Mutating a nanobody against a Sel1 repeat protein

A helical surface that mixes greasy side chains with acidic ones poses a chemical problem: a binder must shield the nonpolar groups from water without burying charges that have no partner. The site here was of that kind, on a Sel1 repeat family protein from Alphaproteobacteria, and the binder was a nanobody. All structures and binding outcomes were computed, and none was checked by experiment.

The target, possibly one domain of the full protein: MRNRFVVMLLTSAVALSASFAQAATRSNGPIEMAKVEDPASEMKCLEAFVNSEFDFAHSLCLSLAQQGMPDAQLVTGLMYALGEGTEQNSNLAKLWLKEAVRNGSLEAKEALVDLKLAD

The starting nanobody: EVQLVESGGGLVQPGGSLTLSCAASGSTFGVAITAWYRQAPGKKRELVAGITNYGSTAYMDSVKGRFTISRDNAKNSVYLQMNSLRAEDTAVYYCAAIVIIVRGGVKRYAYWGQGTLVTVSS

The two are predicted to dock like this:
Amino acid sequence: MRNRFVVMLLTSAVALSASFAQAATRSNGPIEMAKVEDPASEMKCLEAFVNSEFDFAHSLCLSLAQQGMPDAQLVTGLMYALGEGTEQNSNLAKLWLKEAVRNGSLEAKEALVDLKLAD
Amino acid sequence: EVQLVESGGGLVQPGGSLTLSCAASGSTFGVAITAWYRQAPGKKRELVAGITNYGSTAYMDSVKGRFTISRDNAKNSVYLQMNSLRAEDTAVYYCAAIVIIVRGGVKRYAYWGQGTLVTVSS
């Protein structure tokens, strides 16, 4: 019941923006080392994404992605590709999806191909 | 489409153990998380434990050290081993699968089982 409604809400409009925020976020490596997350936080990131809690999901998943968590990297990449919780950004989507592949995500490998981001 | 069937619920004394099973059928392509939720009478449903396709696990604080989630890919099944059960663990336990499908556009779904009752009573 709740989840079917959430899935329908995930068809949010795509907003295009290649921004300096992408580069600044990537260059802020010390932020990754300064954050200590609850081991359960990655599950909360995925749960928030499926429930269309996009602002919360983007904030949490990005933080965990910067710590190298592959499911968070997948979701972060998808959120940039779709403009969910953030402005759409194909370069950031590609960056995070490729990082998820490096960390073992088969779903991210499929996403790169299907979203035409492989190169 | 995924169908989930829970089993293993029942009546148990405090301190006892139960193993819950969640068997998935239909297409399991795209399942990112299988999780157990529970709902006690008069309370909101809460996440108990989850497991990803990569074997990463998460637990709510009150069950850490007592409950273990695991998976058997050959049987498309996920298990919740519940040890040192307490009265507050009494609830209907639900299995859920969170599915992310990227082919043909990004789609995300949640599927739910019908629930299995666990009663912890002396």

Residues are numbered sequentially along each chain, not by an antibody scheme. Each round was compared with the working design, the best one up to that point.

Round 1 tried Tyr54Leu in the binder's CDR2 loop, where tyrosine lay against target Asp71 and Ser105 and hydrogen-bonded to Glu107. The mutation was predicted to be neutral and was not kept. The binder shifted and leucine met target Gly104, perhaps offsetting the lost contacts.

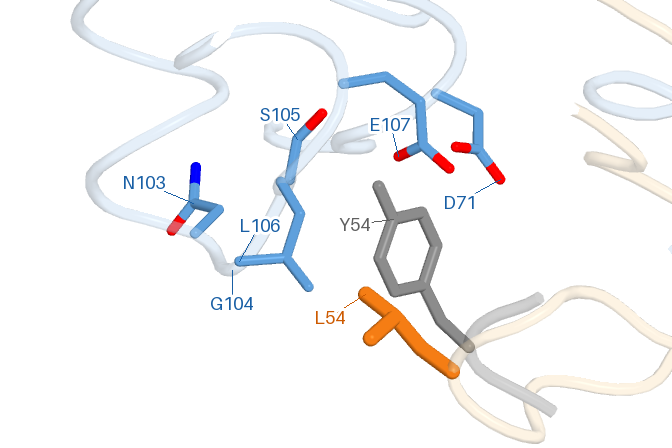
Tyr54Leu, with the old side chain in gray, the new one in orange, and target residues including Asp71, Gly104 and Glu107 in blue. Throughout, dashed lines are the polar contacts of just the one model drawn; the text follows the consensus of the predictions, so the two can differ.

Round 2 made Ser56Arg, replacing a CDR2 serine that only grazed target Glu42 and Met43. Predicted affinity was far higher, and this became the working design. Arginine formed a salt bridge with target Glu42, while binder Ile100 gained contact with target Leu46. The long, positive side chain probably helped by reaching an acid that serine could hardly engage.

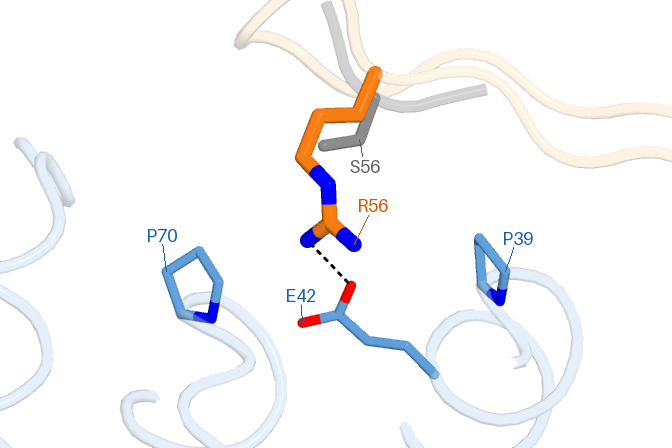
Ser56Arg beside target Pro39, Glu42 and Pro70.

In round 3, Tyr109Arg changed a CDR3 residue in faint contact with target Val50. The variant scored about level with the working design and was set aside. Arginine made the same marginal contact, suggesting that this side chain contributed little.

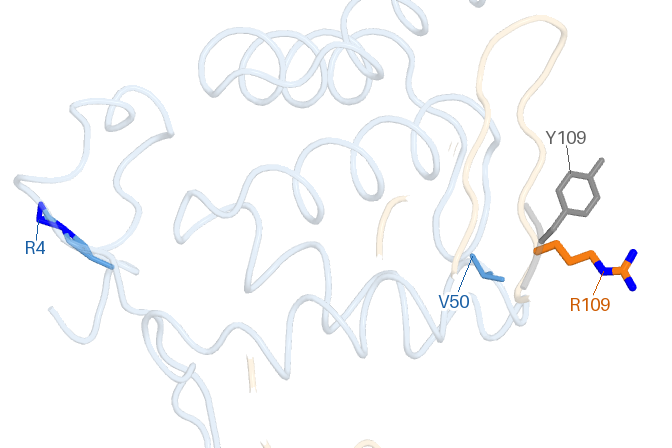
Tyr109Arg with target Arg4 and Val50.

Round 4 tested Arg108Trp in CDR3. The arginine rested on target Phe49, Val50 and Phe54 and formed a salt bridge with Glu84. The mutation was predicted to be strongly deleterious and was dropped. The variant could not be placed reliably on the target, so lost charge pairing and the ring's bulk were only possible explanations.

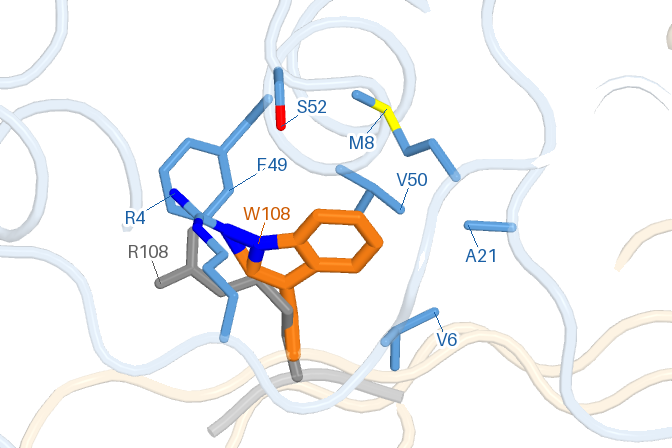
Arg108Trp with target residues including Phe49, Val50 and Ser52.

Round 5 brought Arg103Ser, at a CDR3 position that just brushed target Asp114. Predicted affinity was essentially unchanged, and arginine stayed. Serine lay against target Glu110 and hydrogen-bonded to it, but such a bond may gain little when it replaces bonds to water.

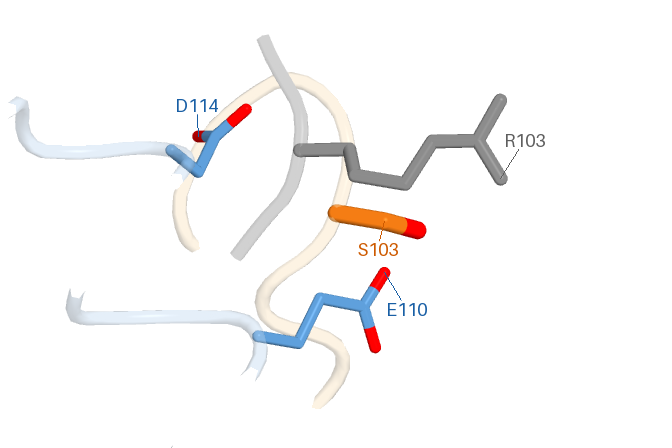
Arg103Ser near target Glu110 and Asp114.

Round 6 combined Tyr54Ser + Ile100Ser. The tyrosine contacted target Asp71, Gly104 and Ser105, with hydrogen bonds to Ser105 and Glu107, while the CDR3 isoleucine covered target Leu46, Phe49 and Val50. The pair scored far below the working design and was discarded. No dependable pose emerged. Since position 54 had tolerated leucine, losing the isoleucine's hydrophobic cover was a plausible cause, but neither serine was tested alone.

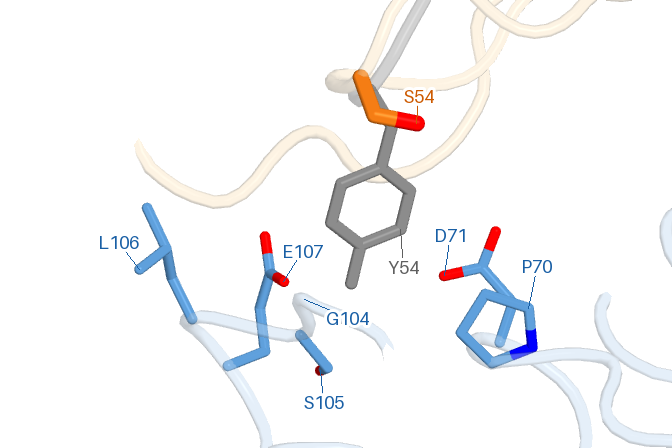
Tyr54Ser, with the variant overlaid on the earlier design's pose, near target Asp71, Ser105 and Glu107.

Round 7 paired Ala32His + Ala110Ile. The first alanine, in CDR1, scarcely reached target Leu46, and the second, in CDR3, scarcely reached target Val50. Together the mutations were predicted to be beneficial, and both entered the working design. Histidine settled against target Leu46, Asp71 and Glu107, hydrogen-bonding to Asp71, and isoleucine pressed on Val50. Both may have filled space that alanine left empty, though their contributions could not be separated.

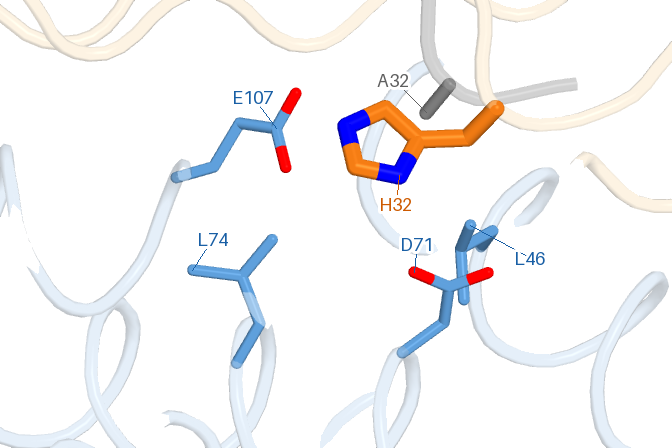
Ala32His among target Leu46, Asp71, Leu74 and Glu107.

In round 8, Ile110Gln replaced the isoleucine newly resting on target Val50. The change was predicted to be harmless but offered no gain, so isoleucine remained. Glutamine hydrogen-bonded to target Asn51, and target Leu46 lost contact with binder His32 while gaining it with binder Ile98. A polar contact apparently could stand in for a nonpolar one here.

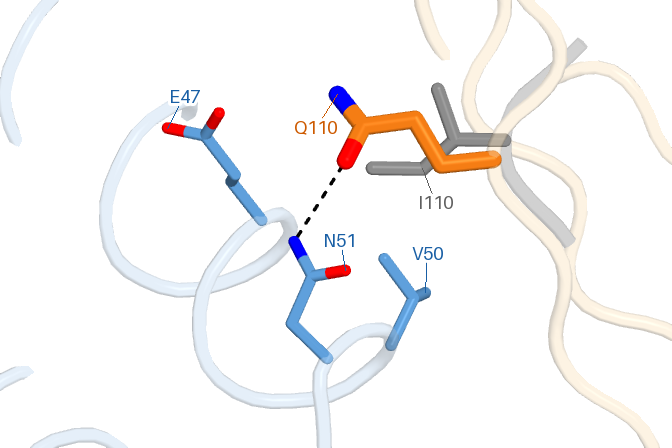
Ile110Gln beside target Glu47, Val50 and Asn51.

Round 9 tried Ile98Asn, where the CDR3 isoleucine leaned on target Glu47 and Val50. Predicted affinity was much lower, and the mutation was rejected. Asparagine hardly touched either residue, and binder Ile100 lost its contact with target Leu46. Although similar in size, the polar amide probably could not sustain this nonpolar packing.

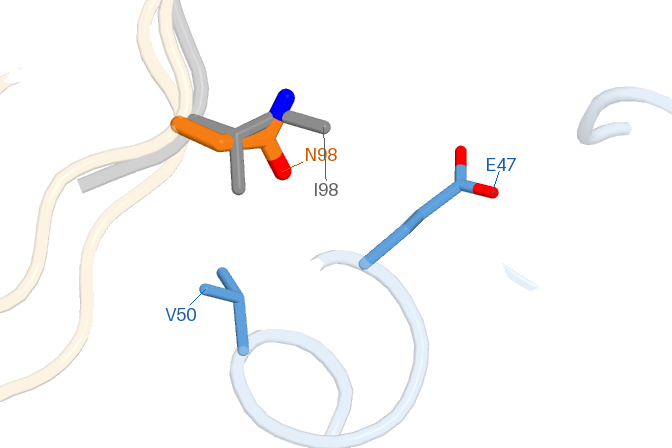
Ile98Asn near target Glu47 and Val50, with the old binder overlaid on the new pose.

Round 10 made Arg108Ile, exchanging the arginine that spanned target Phe49, Val50, Phe54 and Glu84. The variant scored far below the working design, which stood. Isoleucine still met Phe49 and Val50 but lost Phe54 and the salt bridge. The pose shifted, and among other rearrangements binder Ala58 left target Ala40 and Met43. A short hydrophobic side chain seemed to do only part of arginine's job.

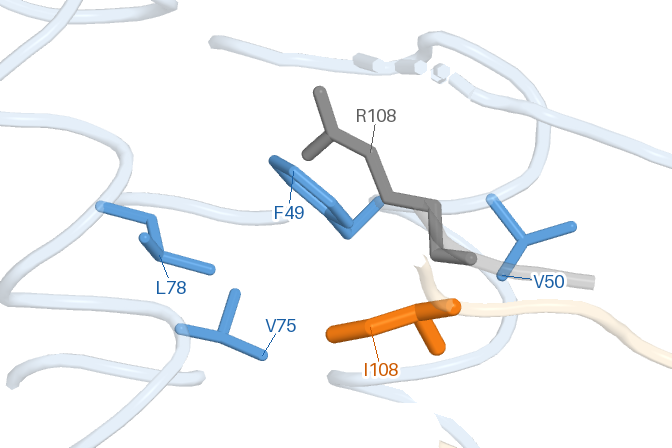
Arg108Ile near target Phe49, Val50, Val75 and Leu78, with the old binder overlaid on the new pose.

Round 11 introduced Thr52Asn at a CDR2 position in slight contact with target Met43. It was predicted to be helpful and joined the working design. Asparagine only skimmed target Glu42, Met43 and Asp71. An amide may suit those acidic neighbors, but such light contacts did not explain the gain.

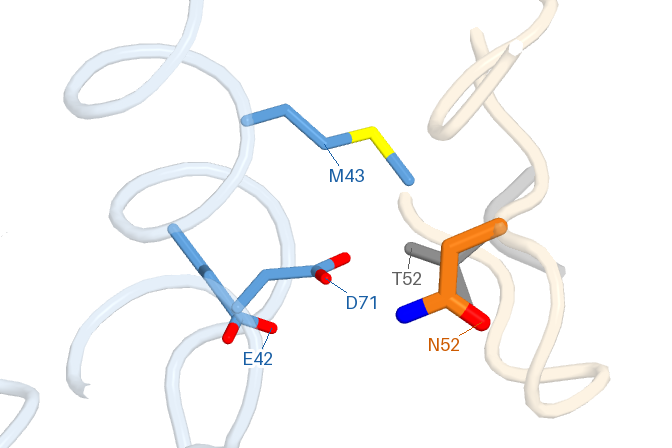
Thr52Asn with target Glu42, Met43 and Asp71.

In round 12, Gly50Ile added a side chain where a CDR2 glycine had grazed target Met43. Predicted affinity was lower, so glycine was retained. Isoleucine contacted target Pro39, Ala40 and Met43, but the binder moved. Despite other new contacts, its Tyr37 lost packing against target Glu47, its Ala58 left Met43, and its Val102 lost a backbone hydrogen bond to target Glu107. The added bulk probably pushed the binder out of a better fit.

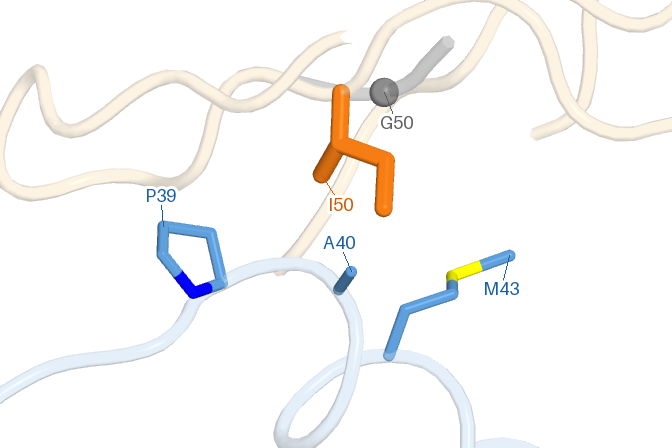
Gly50Ile beside target Pro39, Ala40 and Met43.

Round 13 tested Arg108Met, again replacing the arginine that lay across target Phe49, Val50 and Phe54 and paired with Glu84. This was predicted to be very harmful and was not adopted. Methionine kept only Phe49 and Val50, and the bond from binder Val102 to target Glu107 disappeared. Because even a long, flexible side chain fell short, arginine's charged tip probably mattered.

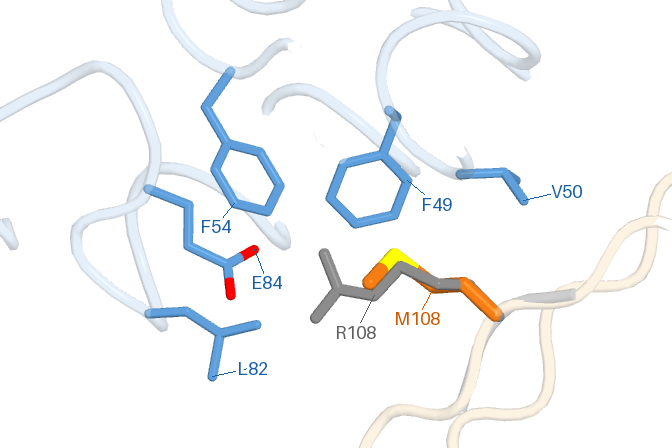
Arg108Met among target Phe49, Val50, Phe54, Leu82 and Glu84.

Round 14 tried Asn52Val, changing the asparagine that sat loosely by target Glu42, Met43 and Asp71. It scored below the working design, and asparagine stayed. The new valine and binder Leu47 both packed against target Met43, but binder Val102 lost its bond to target Glu107. Asparagine had now outscored both threonine and valine, which suggested that branching next to the backbone fitted less well here.

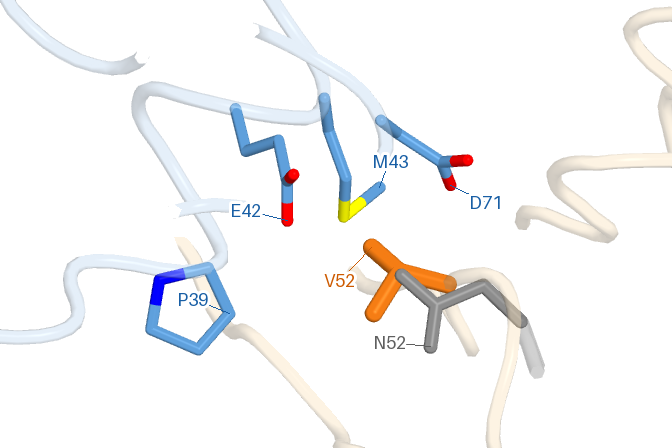
Asn52Val near target Pro39, Glu42, Met43 and Asp71.

Round 15 made Arg103Leu, where arginine lightly touched target Glu110 and Asp114. The mutation was predicted to be neutral and was left out. Leucine merely brushed Asp114. Together with the serine result, this implied that charge was dispensable at this position despite the nearby acids.

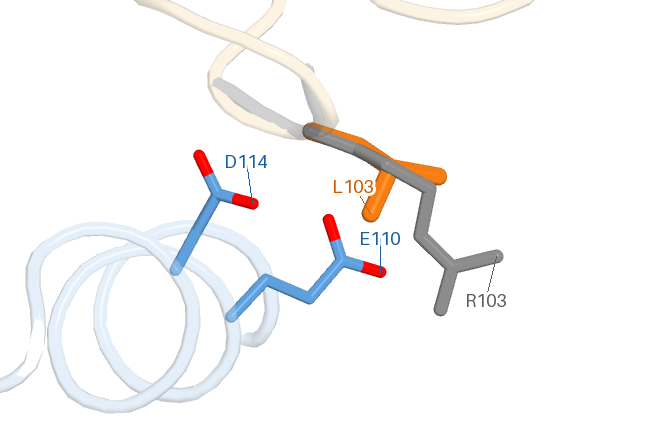
Arg103Leu with target Glu110 and Asp114.

Round 16 tested Arg56His. By then the arginine made only glancing contacts with target Glu37, Glu42, Met43 and Met69. Predicted affinity hardly moved, and arginine was kept. Histidine just reached Met43. The earlier salt bridge was already absent from the model, so it may not have been the whole reason for arginine's advantage over serine.

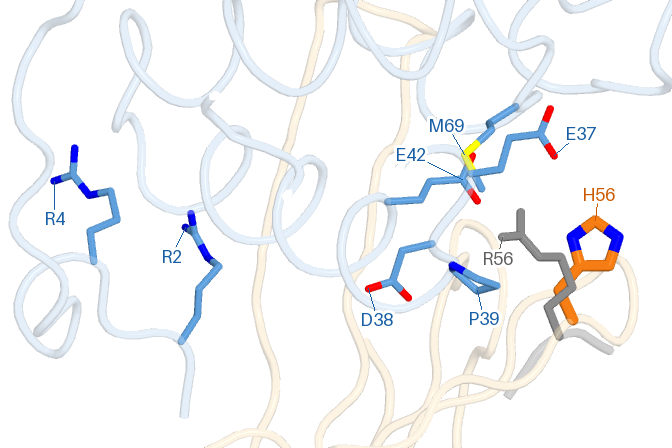
Arg56His with target residues including Glu37, Glu42 and Met69.

The best design overall carried Ala32His + Thr52Asn + Ser56Arg + Ala110Ile. It scored far above the starting nanobody, and its interface was predicted with confidence.

Its sequence: EVQLVESGGGLVQPGGSLTLSCAASGSTFGVHITAWYRQAPGKKRELVAGINNYGRTAYMDSVKGRFTISRDNAKNSVYLQMNSLRAEDTAVYYCAAIVIIVRGGVKRYIYWGQGTLVTVSS

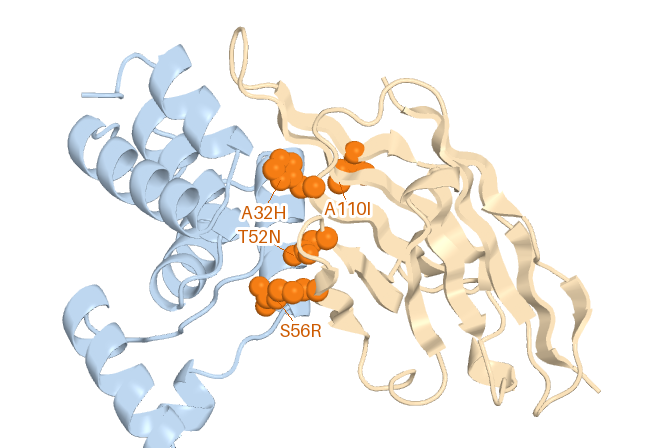
The final complex, with the target in pale blue, the binder in pale orange and the mutated side chains as orange spheres.

The predictions favored a CDR3 that covered the target's nonpolar surface. Binder Ile98, Ile100 and Ile110 lay along the target helix from Leu46 to Val50, while binder Val102 and Val106 met target Leu78, and the loop's backbone hydrogen-bonded to target Glu107 and Asp114. The clearest preference was for binder Arg108, which combined packing with a salt bridge to target Glu84. Around this core, binder Ile33 and Ala58 covered target Met43, and binder Tyr37 bonded to target Glu47.

Elsewhere on the binder, the predictions favored His32 together with isoleucine or glutamine at 110, asparagine at 52, and arginine or histidine at 56. Positions 103 and 109 tolerated the changes tried, and 54 accepted leucine. They disfavored uncharged replacements at 108, a polar amide at 98, serines at 54 and 100 together, valine at 52 and bulk at 50.